Side-chain changes in an antibody Fv against a VOC domain-containing protein

The target is a VOC domain-containing protein from the Terrabacteria group: MDTFEQNPGIKSADHIALRVADYDQSVRFYTGTLGFELETEWTLGEAAPGLRFAYVRLGSFKIEIIGDGQLTPAPATVDIPDHLSRSGFIHLCLRVENLNDTLAELRRRGVEVFVEPFDVEPISQHLALIKDNSGNVIELAQAFAS

The starting Fv, numbered sequentially along each chain: VH: EVQLVESGGGLIQPGGSLRLSCAASGLTISKTFMSWVRQAPGKGLEWVSVIDVFAATYYADSVKGRFTISRDNSKNTLYLQMNSLRAEDTAVYYCARHDAFSSSWGQGTLVTVSS VL: DIQMTQSPSSLSASVGDRVTITCQASQDIYRLLNWYQQKPGKAPKLLIYDADELQTGVPSRFSGSGSGTDFTFTISSLQPEDIATYYCQQRKSSKRTFGQGTRLEIK

In silico complex, binder last:
């Protein structure tokens, strides 16, 4: 058996980092449009010239926004097959109480709906995909009602 | 406002071929499930085919191997290629969008298969 | 394939009556069931999704219930404009089959 019974001392997940071109726009999107709370902001001076950093939080979930400075932009994601063909951390997922209502409000706030609601029966979830202000894919999930 | 407009229906002889088109506006067809549903005169609704957000395709047993669903995302248009047509394929063919919580339908296009 | 069986196939009722239509799935579809209304000469219209969720703009006299294999559609007080054929549709499978329909007429 190649499994381990005990963890190696990892306590909890802390954050994931998001690299964006426009720091202020992304902080406004996550806080103003998605309802995250700005926790802290910092810079690293000459160690990271022109870069600006923030933690934005929703409950226990935290995103490190790294903005401005020199950026190599990625090509826009055009559909789900394209999205799933790209390596790396490709999206984050946010839990919602009512997906239909949340999407209606996000559309009213100007958020791009990337993929309309669909069911993934093996995991008992209603899913939809949106894009943030920088074109990053965010999954929204609502569990099937019991 | 979502609009789906079907075209390409008509009268065809058994064994013939026909291609239906569905032009979509107010939605992007690659972002949702798109389907064909048919209704024979005086009969109920029969699901025919779907293309999902993964671009996977599925067919009713009655049309499998004869019909092909496809889309052209640059024209935002859904297609149904119908080959080896039979009299029992006579129906109004609807183009429909189905997400998990809503649906939109076209007005339908009539296909009549008769000698 | 999932078969959907509606009952009754036709129904006649008076304005103001409570109308009930049932739908049975050949296997567990959880709550993944839609109800459609189709008026003569028109495309179907979604009334209810996920067994009991009313679509925006649908009058509150329409309701749905059930889970698993047995589902019920109700019109609490029938109105003249409710003359139509009603269909259930399962959403569990990509092959999204319909029931055979229930034709509703006003006496």
């Amino acid at each position: 058996m190649d499994t381990f019974e005990q963890n190696p001392g990892i306590k909890s997940a802390d954050h994931i980092a998001l690299r964006v071109a426009d720091y202020d726009q992304s902080v406004r999107f996550y806080t103003g449009t998605l309802g995250f709370e700005l926790e802290t902001e910092w810079t690293l001076g000459e160690a990271a010239p022109g870069l600006r950093f923030a933690y934005v939080r929703l409950g226990s979930f935290k995103i490190e926004i790294i903005g401005d400075g020199q950026l190599t932009p990625a090509p826009a994601t055009v559909d789900i097959p394209d999205h799933l063909s790209r390596s790396g951390f490709i999206h984050l997922c946010l839990r919602v109480e009512n997906l239909n209502d949340t999407l209606a409000e996000l559309r009213r706030r100007g958020v791009e709906v990337f993929v309309e609601p669909f069911d993934v029966e093996p995991i008992s979830q209603h899913l939809a995909l949106i894009k943030d202000n920088s074109g990053n894919v965010i999954e929204l999930a609502q569990a099937f009602a019991s | 406002e979502v609009q789906l407009v079907e075209s390409g229906g008509g009268l065809i002889q058994p064994g013939g071929s026909l291609r239906l088109s569905c032009a979509a506006s107010g939605l992007t067809i690659s972002k949702t499930f798109m389907s064909w549903v048919r209704q024979a005169p005086g009969k109920g609704l029969e699901w025919v085919s779907v293309i999902d957000v993964f671009a996977a395709t599925y067919y009713a047993d009655s049309v499998k191997g004869r019909f092909t669903i496809s889309r052209d995302n640059s024209k935002n248009t859904l297609y149904l290629q119908m080959n080896s047509l039979r009299a029992e394929d006579t129906a109004v063919y609807y183009c429909a969008r189905h997400d998990a919580f809503s649906s939109s339908w076209g007005q339908g296009t009539l296909v009549t298969v008769s000698s | 394939d999932i078969q959907m069986t509606q009952s009754p196939s036709s129904l006649s009722a008076s304005v103001g009556d409570r109308v009930t239509i049932t739908c049975q799935a050949s296997q567990d579809i959880y709550r993944l069931l839609n109800w459609y209304q189709q008026k003569p000469g028109k495309a179907p219209k979604l009334l209810i999704y996920d067994a009991d969720e009313l679509q925006t703009g649908v009058p509150s006299r329409f309701s749905g219930s059930g889970s698993g294999t047995d589902f019920t559609f109700t019109i609490s007080s029938l109105q003249p404009e409710d003359i139509a054929t009603y269909y259930c549709q399962q959403r569990k499978s990509s092959k999204r089959t319909f029931g055979q329909g229930t034709r509703l007429e006003i006496k």

All structures and effects of sequence changes described here came from computational prediction, and none was measured.

Trial 1 combined VH T32S, VH V53Y and VL R91N, and predicted affinity fell sharply. In the starting design, VH Thr32 lay against target Glu116, VH Val53 nestled among target Ile80, Val115 and Phe118, and VL Arg91 formed a salt bridge with target Asp119. The variant could not be placed reliably, so its contacts are unknown. Tyrosine may have crowded the hydrophobic patch, and asparagine cannot keep a salt bridge, but no single change could be blamed.

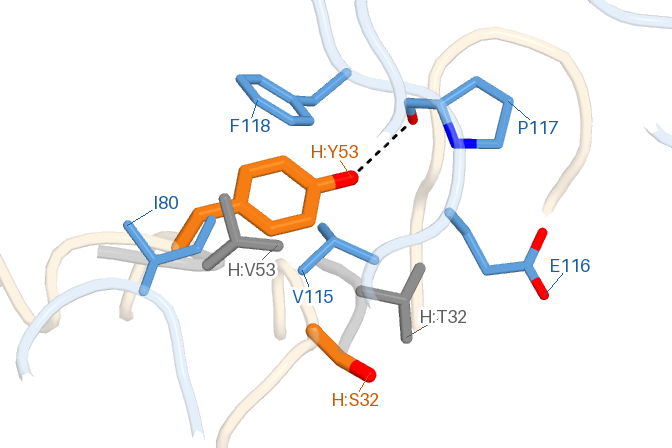
VH V53Y and T32S near target Ile80, Val115, Glu116 and Phe118, with old side chains gray, new ones orange and target residues blue. Throughout, dashed lines are the polar contacts of just the one model drawn; the text goes by what most predictions agree on, which may be fewer bonds.

Trial 2, with VH T32K, VH A100Y and VL R31V, also ranked far worse than the start and gave no dependable structure. VH Ala100 in CDR-H3 had rested on target Pro117 and Phe118, with a backbone hydrogen bond to the proline. So close an approach may leave little room for tyrosine. The other changes disturbed positions touching target Glu116 and Ala145, and could also have contributed.

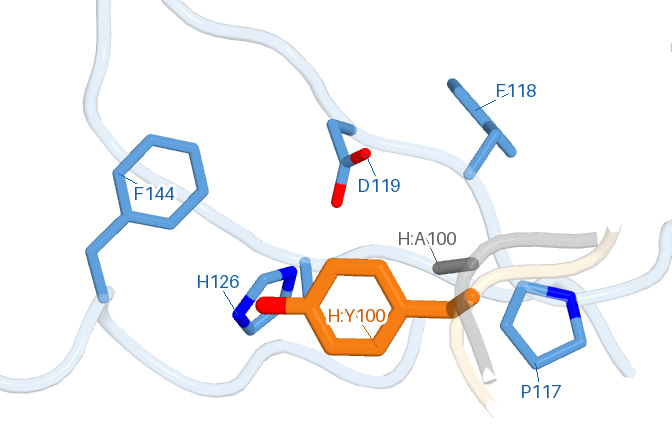
VH A100Y laid onto the earlier design's pose, near target Pro117, Phe118, Asp119, His126 and Phe144.

In trial 3, VH K31R and VL K92T raised predicted affinity. VH Arg31 in CDR-H1 did what lysine had done: it paired with target Glu112, lay on Phe114 and hydrogen-bonded to the backbone of Val113 and Glu116. VL Thr92 likewise stayed against target Glu121. The differences lay nearby. VL Tyr30 gave up its hydrogen bond to that glutamate and met target Phe144, while VL Leu32 and the backbone of VL Ser93 gained contact with Glu121. The light-chain loops may have settled better, and both changes entered the running best.

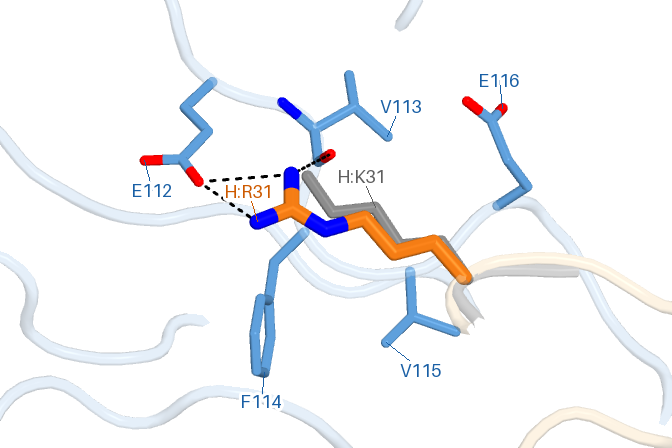
VH K31R beside target Glu112, Val113, Phe114, Val115 and Glu116.

Trial 4 tested VH A56S alone, and the ranking was essentially unchanged. Neither alanine nor serine at this CDR-H2 position touched the target consistently, so the added hydroxyl had no evident partner there. The running best was retained.

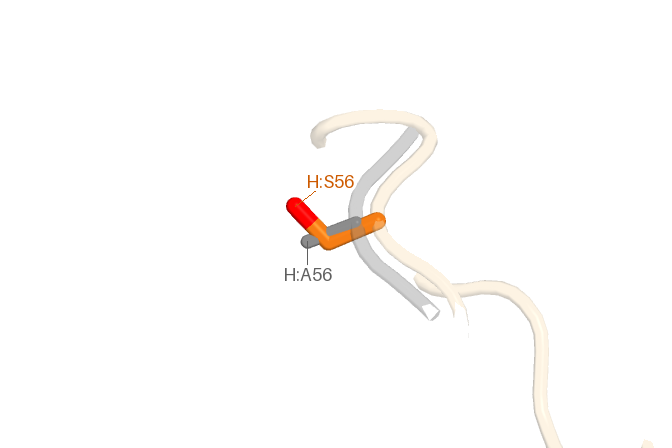
VH A56S, with no target residue close enough to be drawn.

Trial 5 joined VH T32A, VH A56S and VL Y30R, and the design was predicted to bind better. VL Arg30 in CDR-L1 kept tyrosine's contact with target Phe144 and added hydrogen bonds to Ser124 and the Glu121 backbone. Arginine suits such a site because its long chain can lie on a ring while its tip donates hydrogen bonds. VH Ala32 still touched target Glu116, and VH Arg31 now reached the backbone of target Val78. With A56S neutral alone, the gain probably came from one or both of the other changes. All three were carried forward.

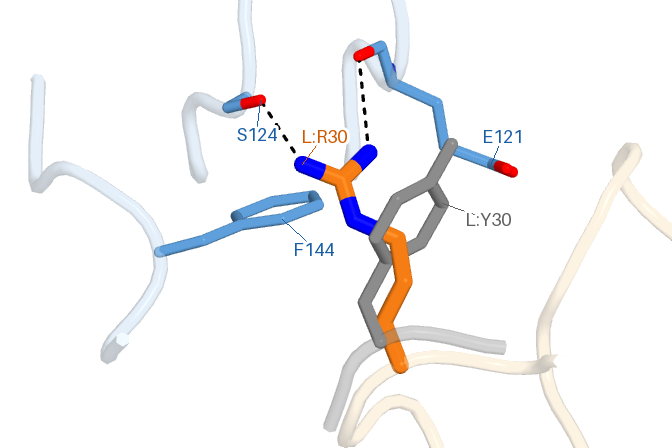
VL Y30R with target Glu121, Ser124 and Phe144.

The single change in trial 6, VL R96T, caused a large fall in predicted affinity. Neither residue at this CDR-L3 position had lasting contact with the target. Yet VH Val53 and VH Phe54 both left target Phe118, and VH Arg31 lost its bond to target Val78, although VH Asp99 gained contact with target Pro117. VL position 96 typically lies where the two variable domains meet, so the arginine may have supported the shape of the binding surface.

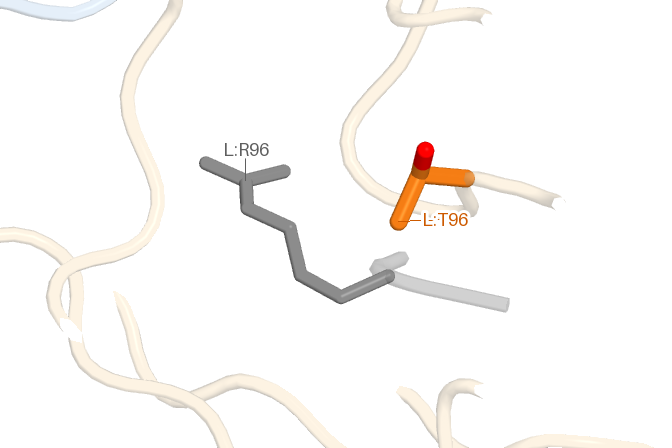
VL R96T, with no target residue near enough to be shown.

Trial 7 restored two starting residues through VH R31K and VL T92K, and it ranked worse. VH Lys31 kept the salt bridge to target Glu112 but lacked arginine's contacts with Val115 and the Val78 backbone. VL Lys92 lay more fully against target Glu121 than threonine had, while VL Arg30 exchanged its bond to that residue's backbone for a salt bridge. The result supported the pair from trial 3 without separating its members, and showed that a new salt bridge need not improve a design.

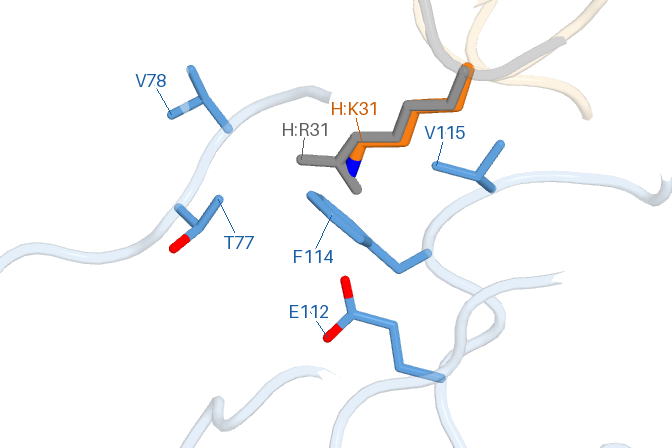
VH R31K near target Thr77, Val78, Glu112, Phe114 and Val115.

With VH H98L in trial 8, predicted affinity rose, and this variant became the running best. Neither histidine nor leucine at this CDR-H3 position made a persistent target contact. VH Ala32 even lost touch with target Glu116, and VH Ala100 with target Phe118. However, VH Arg97 was no longer close to the similarly charged target Arg107. Leucine may have repositioned the loop and eased that repulsion, though the contacts explain the gain only partly.

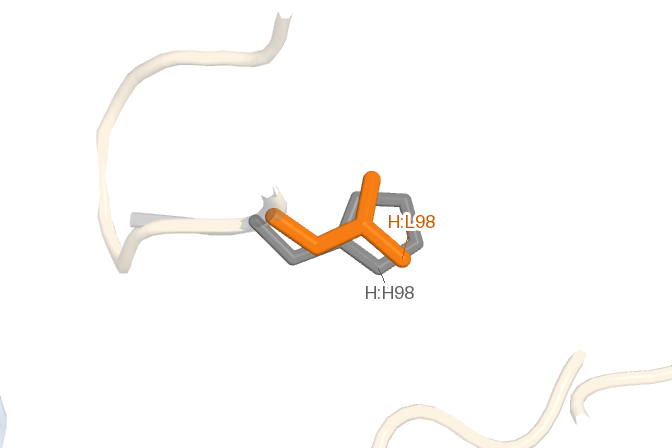
VH H98L, with no target residue within drawing range.

Trial 9 introduced VL R30S and VL K95P and was predicted to bind far worse. The short VL Ser30 only grazed target Phe144 and Ala145, and arginine's hydrogen bonds to Glu121 and Ser124 vanished. VL position 95 had no regular target contact before or after, but proline could have distorted CDR-L3. The loss was consistent with a need for reach at VL 30, without proving it.

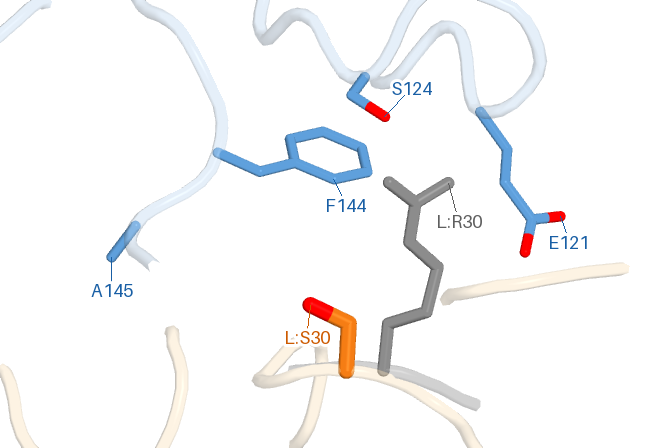
VL R30S near target Glu121, Ser124, Phe144 and Ala145.

VH S30T, VL T92K and VL S94N together lowered predicted affinity in trial 10. VH position 30 still only brushed target Val78 and Asp79, VL 92 remained marginal at target Glu121, and VL 94 stayed clear of the target. Elsewhere, VH Arg31 switched its backbone partner from target Val78 to Val113, and VL Leu32 left target Glu121. Lysine at VL 92 had also featured in the decline of trial 7, but the direct contacts offered little explanation.

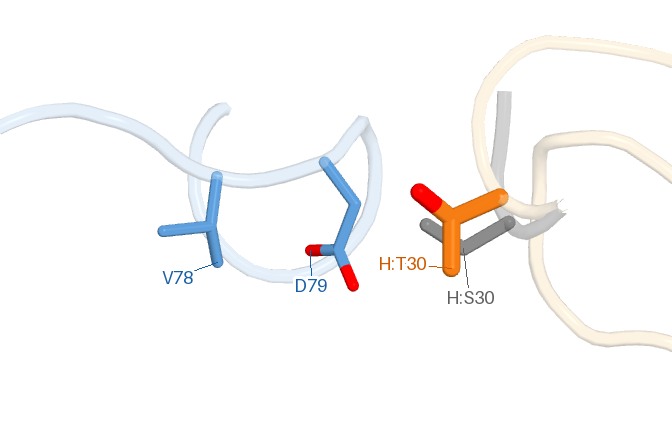
VH S30T beside target Val78 and Asp79.

Trial 11 made VH V53A, VL R31P and VL T92I, and the design ranked far below the running best. VH Ala53 lost target Phe118 and only skimmed Ile80, Pro81 and Val115, suggesting that it underfilled the space valine had occupied. VL Pro31 touched target Phe144, whereas arginine had touched Ala145, and VL Ile92 leaned on target Glu121. Together with trial 1, this hinted at a preference for a medium-sized hydrophobic side chain at VH 53, though both trials included other changes.

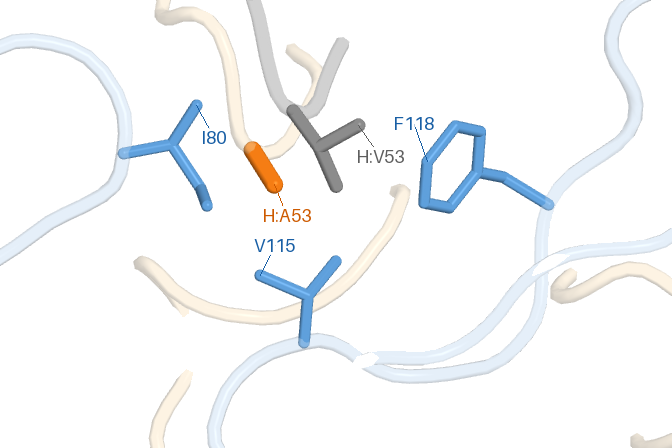
VH V53A with target Ile80, Val115 and Phe118.

Trial 12 paired VL Y49N with VL T92H, and predicted affinity dropped steeply. VL Tyr49, a framework residue, had both rested on target Asn100 and hydrogen-bonded to it. The shorter asparagine did neither. VL His92 made fuller contact with target Glu121, and VL Arg30 gained a salt bridge there, but VL Leu32 lost its contact with that residue. Either change could have been costly.

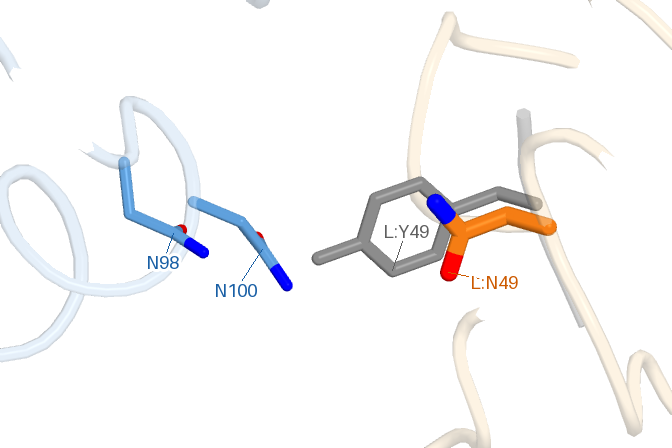
VL Y49N near target Asn98 and Asn100.

In trial 13, VH R31Y, VH A100W and VL R30N gave a design predicted to bind much worse. VH Tyr31 kept target Phe114 and the backbone bond to Glu116, but lost the Glu112 salt bridge and the bond to Val78. VH Trp100 abandoned target Pro117 for Leu99, His126 and Gln142, apparently displacing VH Phe101, which lost Leu99 and His126. VL Asn30 retained only target Phe144. Several polar anchors thus disappeared at once, and, as in trial 2, a large ring at VH 100 accompanied a large loss.

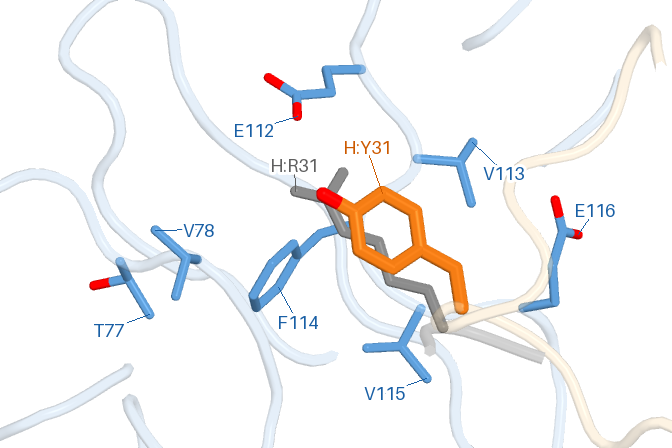
VH R31Y near target Val78, Glu112, Val113, Phe114, Val115 and Glu116.

Trial 14 examined VL Y49H alone, which left predicted affinity about level, so the running best stood. VL His49 made only slight contact with target Asn100, and the hydrogen bonds to it from both VL 49 and VL Gln55 were gone. Those bonds therefore appeared dispensable. The fall in trial 12 may instead have reflected removal of the aromatic ring, or the accompanying VL T92H.

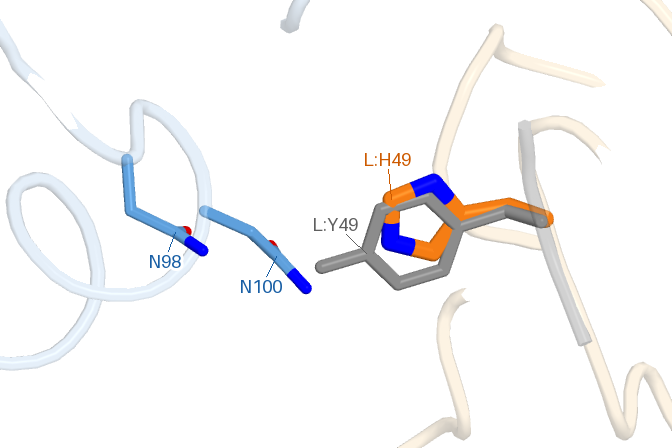
VL Y49H beside target Asn98 and Asn100.

Trial 15 brought together VH F33W, VL R31L and VL Y49P, and ranked far worse. VH Trp33 still lay on target Phe118, but VH Val53 lost that contact, perhaps crowded by the larger ring. VL Leu31 touched target Ala145 as arginine had. VL Pro49 no longer reached target Asn100 and may also have strained the framework strand. The shares of the three changes could not be separated.

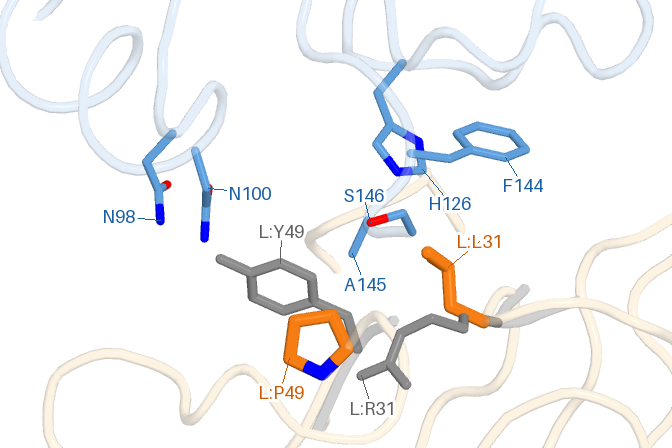
VL R31L and Y49P near target Asn98, Asn100, His126, Phe144, Ala145 and Ser146.

The best design overall came from trial 8. It ranked far better than the start and had a confidently predicted interface, carrying VH K31R, T32A, A56S and H98L with VL Y30R and K92T.

Its sequence was: VH: EVQLVESGGGLIQPGGSLRLSCAASGLTISRAFMSWVRQAPGKGLEWVSVIDVFASTYYADSVKGRFTISRDNSKNTLYLQMNSLRAEDTAVYYCARLDAFSSSWGQGTLVTVSS VL: DIQMTQSPSSLSASVGDRVTITCQASQDIRRLLNWYQQKPGKAPKLLIYDADELQTGVPSRFSGSGSGTDFTFTISSLQPEDIATYYCQQRTSSKRTFGQGTRLEIK

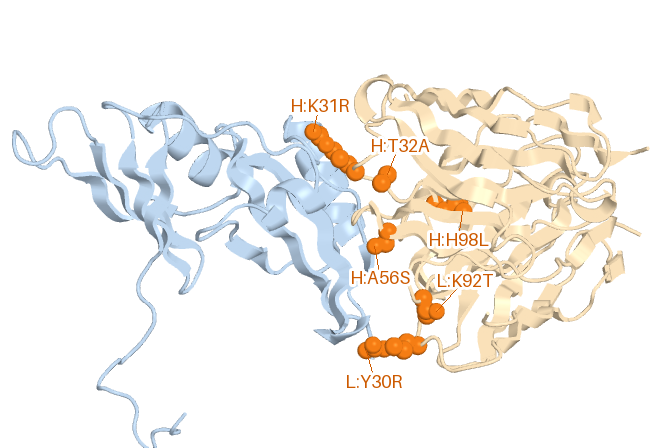
The final complex, with the target pale blue, the binder pale orange and side chains that differ from the start as orange spheres.

For this target, the predictions favored a hydrophobic core with polar anchors around it. VH Phe33, Val53 and Phe54 covered target Phe118, with the latter two also meeting Ile80. A small VH Ala100 lay against target Pro117, leaving VH Phe101 room at Leu99 and His126. Long, positive side chains served the acidic and polar sites: VH Arg31 at target Glu112 and the Val78 backbone, VH Arg97 at target Glu116, VL Arg91 at target Asp119, and VL Arg30 at target Glu121 and Ser124. Threonine at VL 92 accompanied the best designs, and either tyrosine or histidine served at VL 49. Away from direct contact, single changes favored leucine over histidine at VH 98 and arginine over threonine at VL 96.

The predictions disfavored designs with large rings at VH 100, a much larger or smaller residue at VH 53, short side chains at VL 30, no positive charge at VH 31 or VL 91, no aromatic ring at VL 49, or new prolines in the light chain. These warnings came from combined changes and are less certain than the results at VH 98 and VL 96.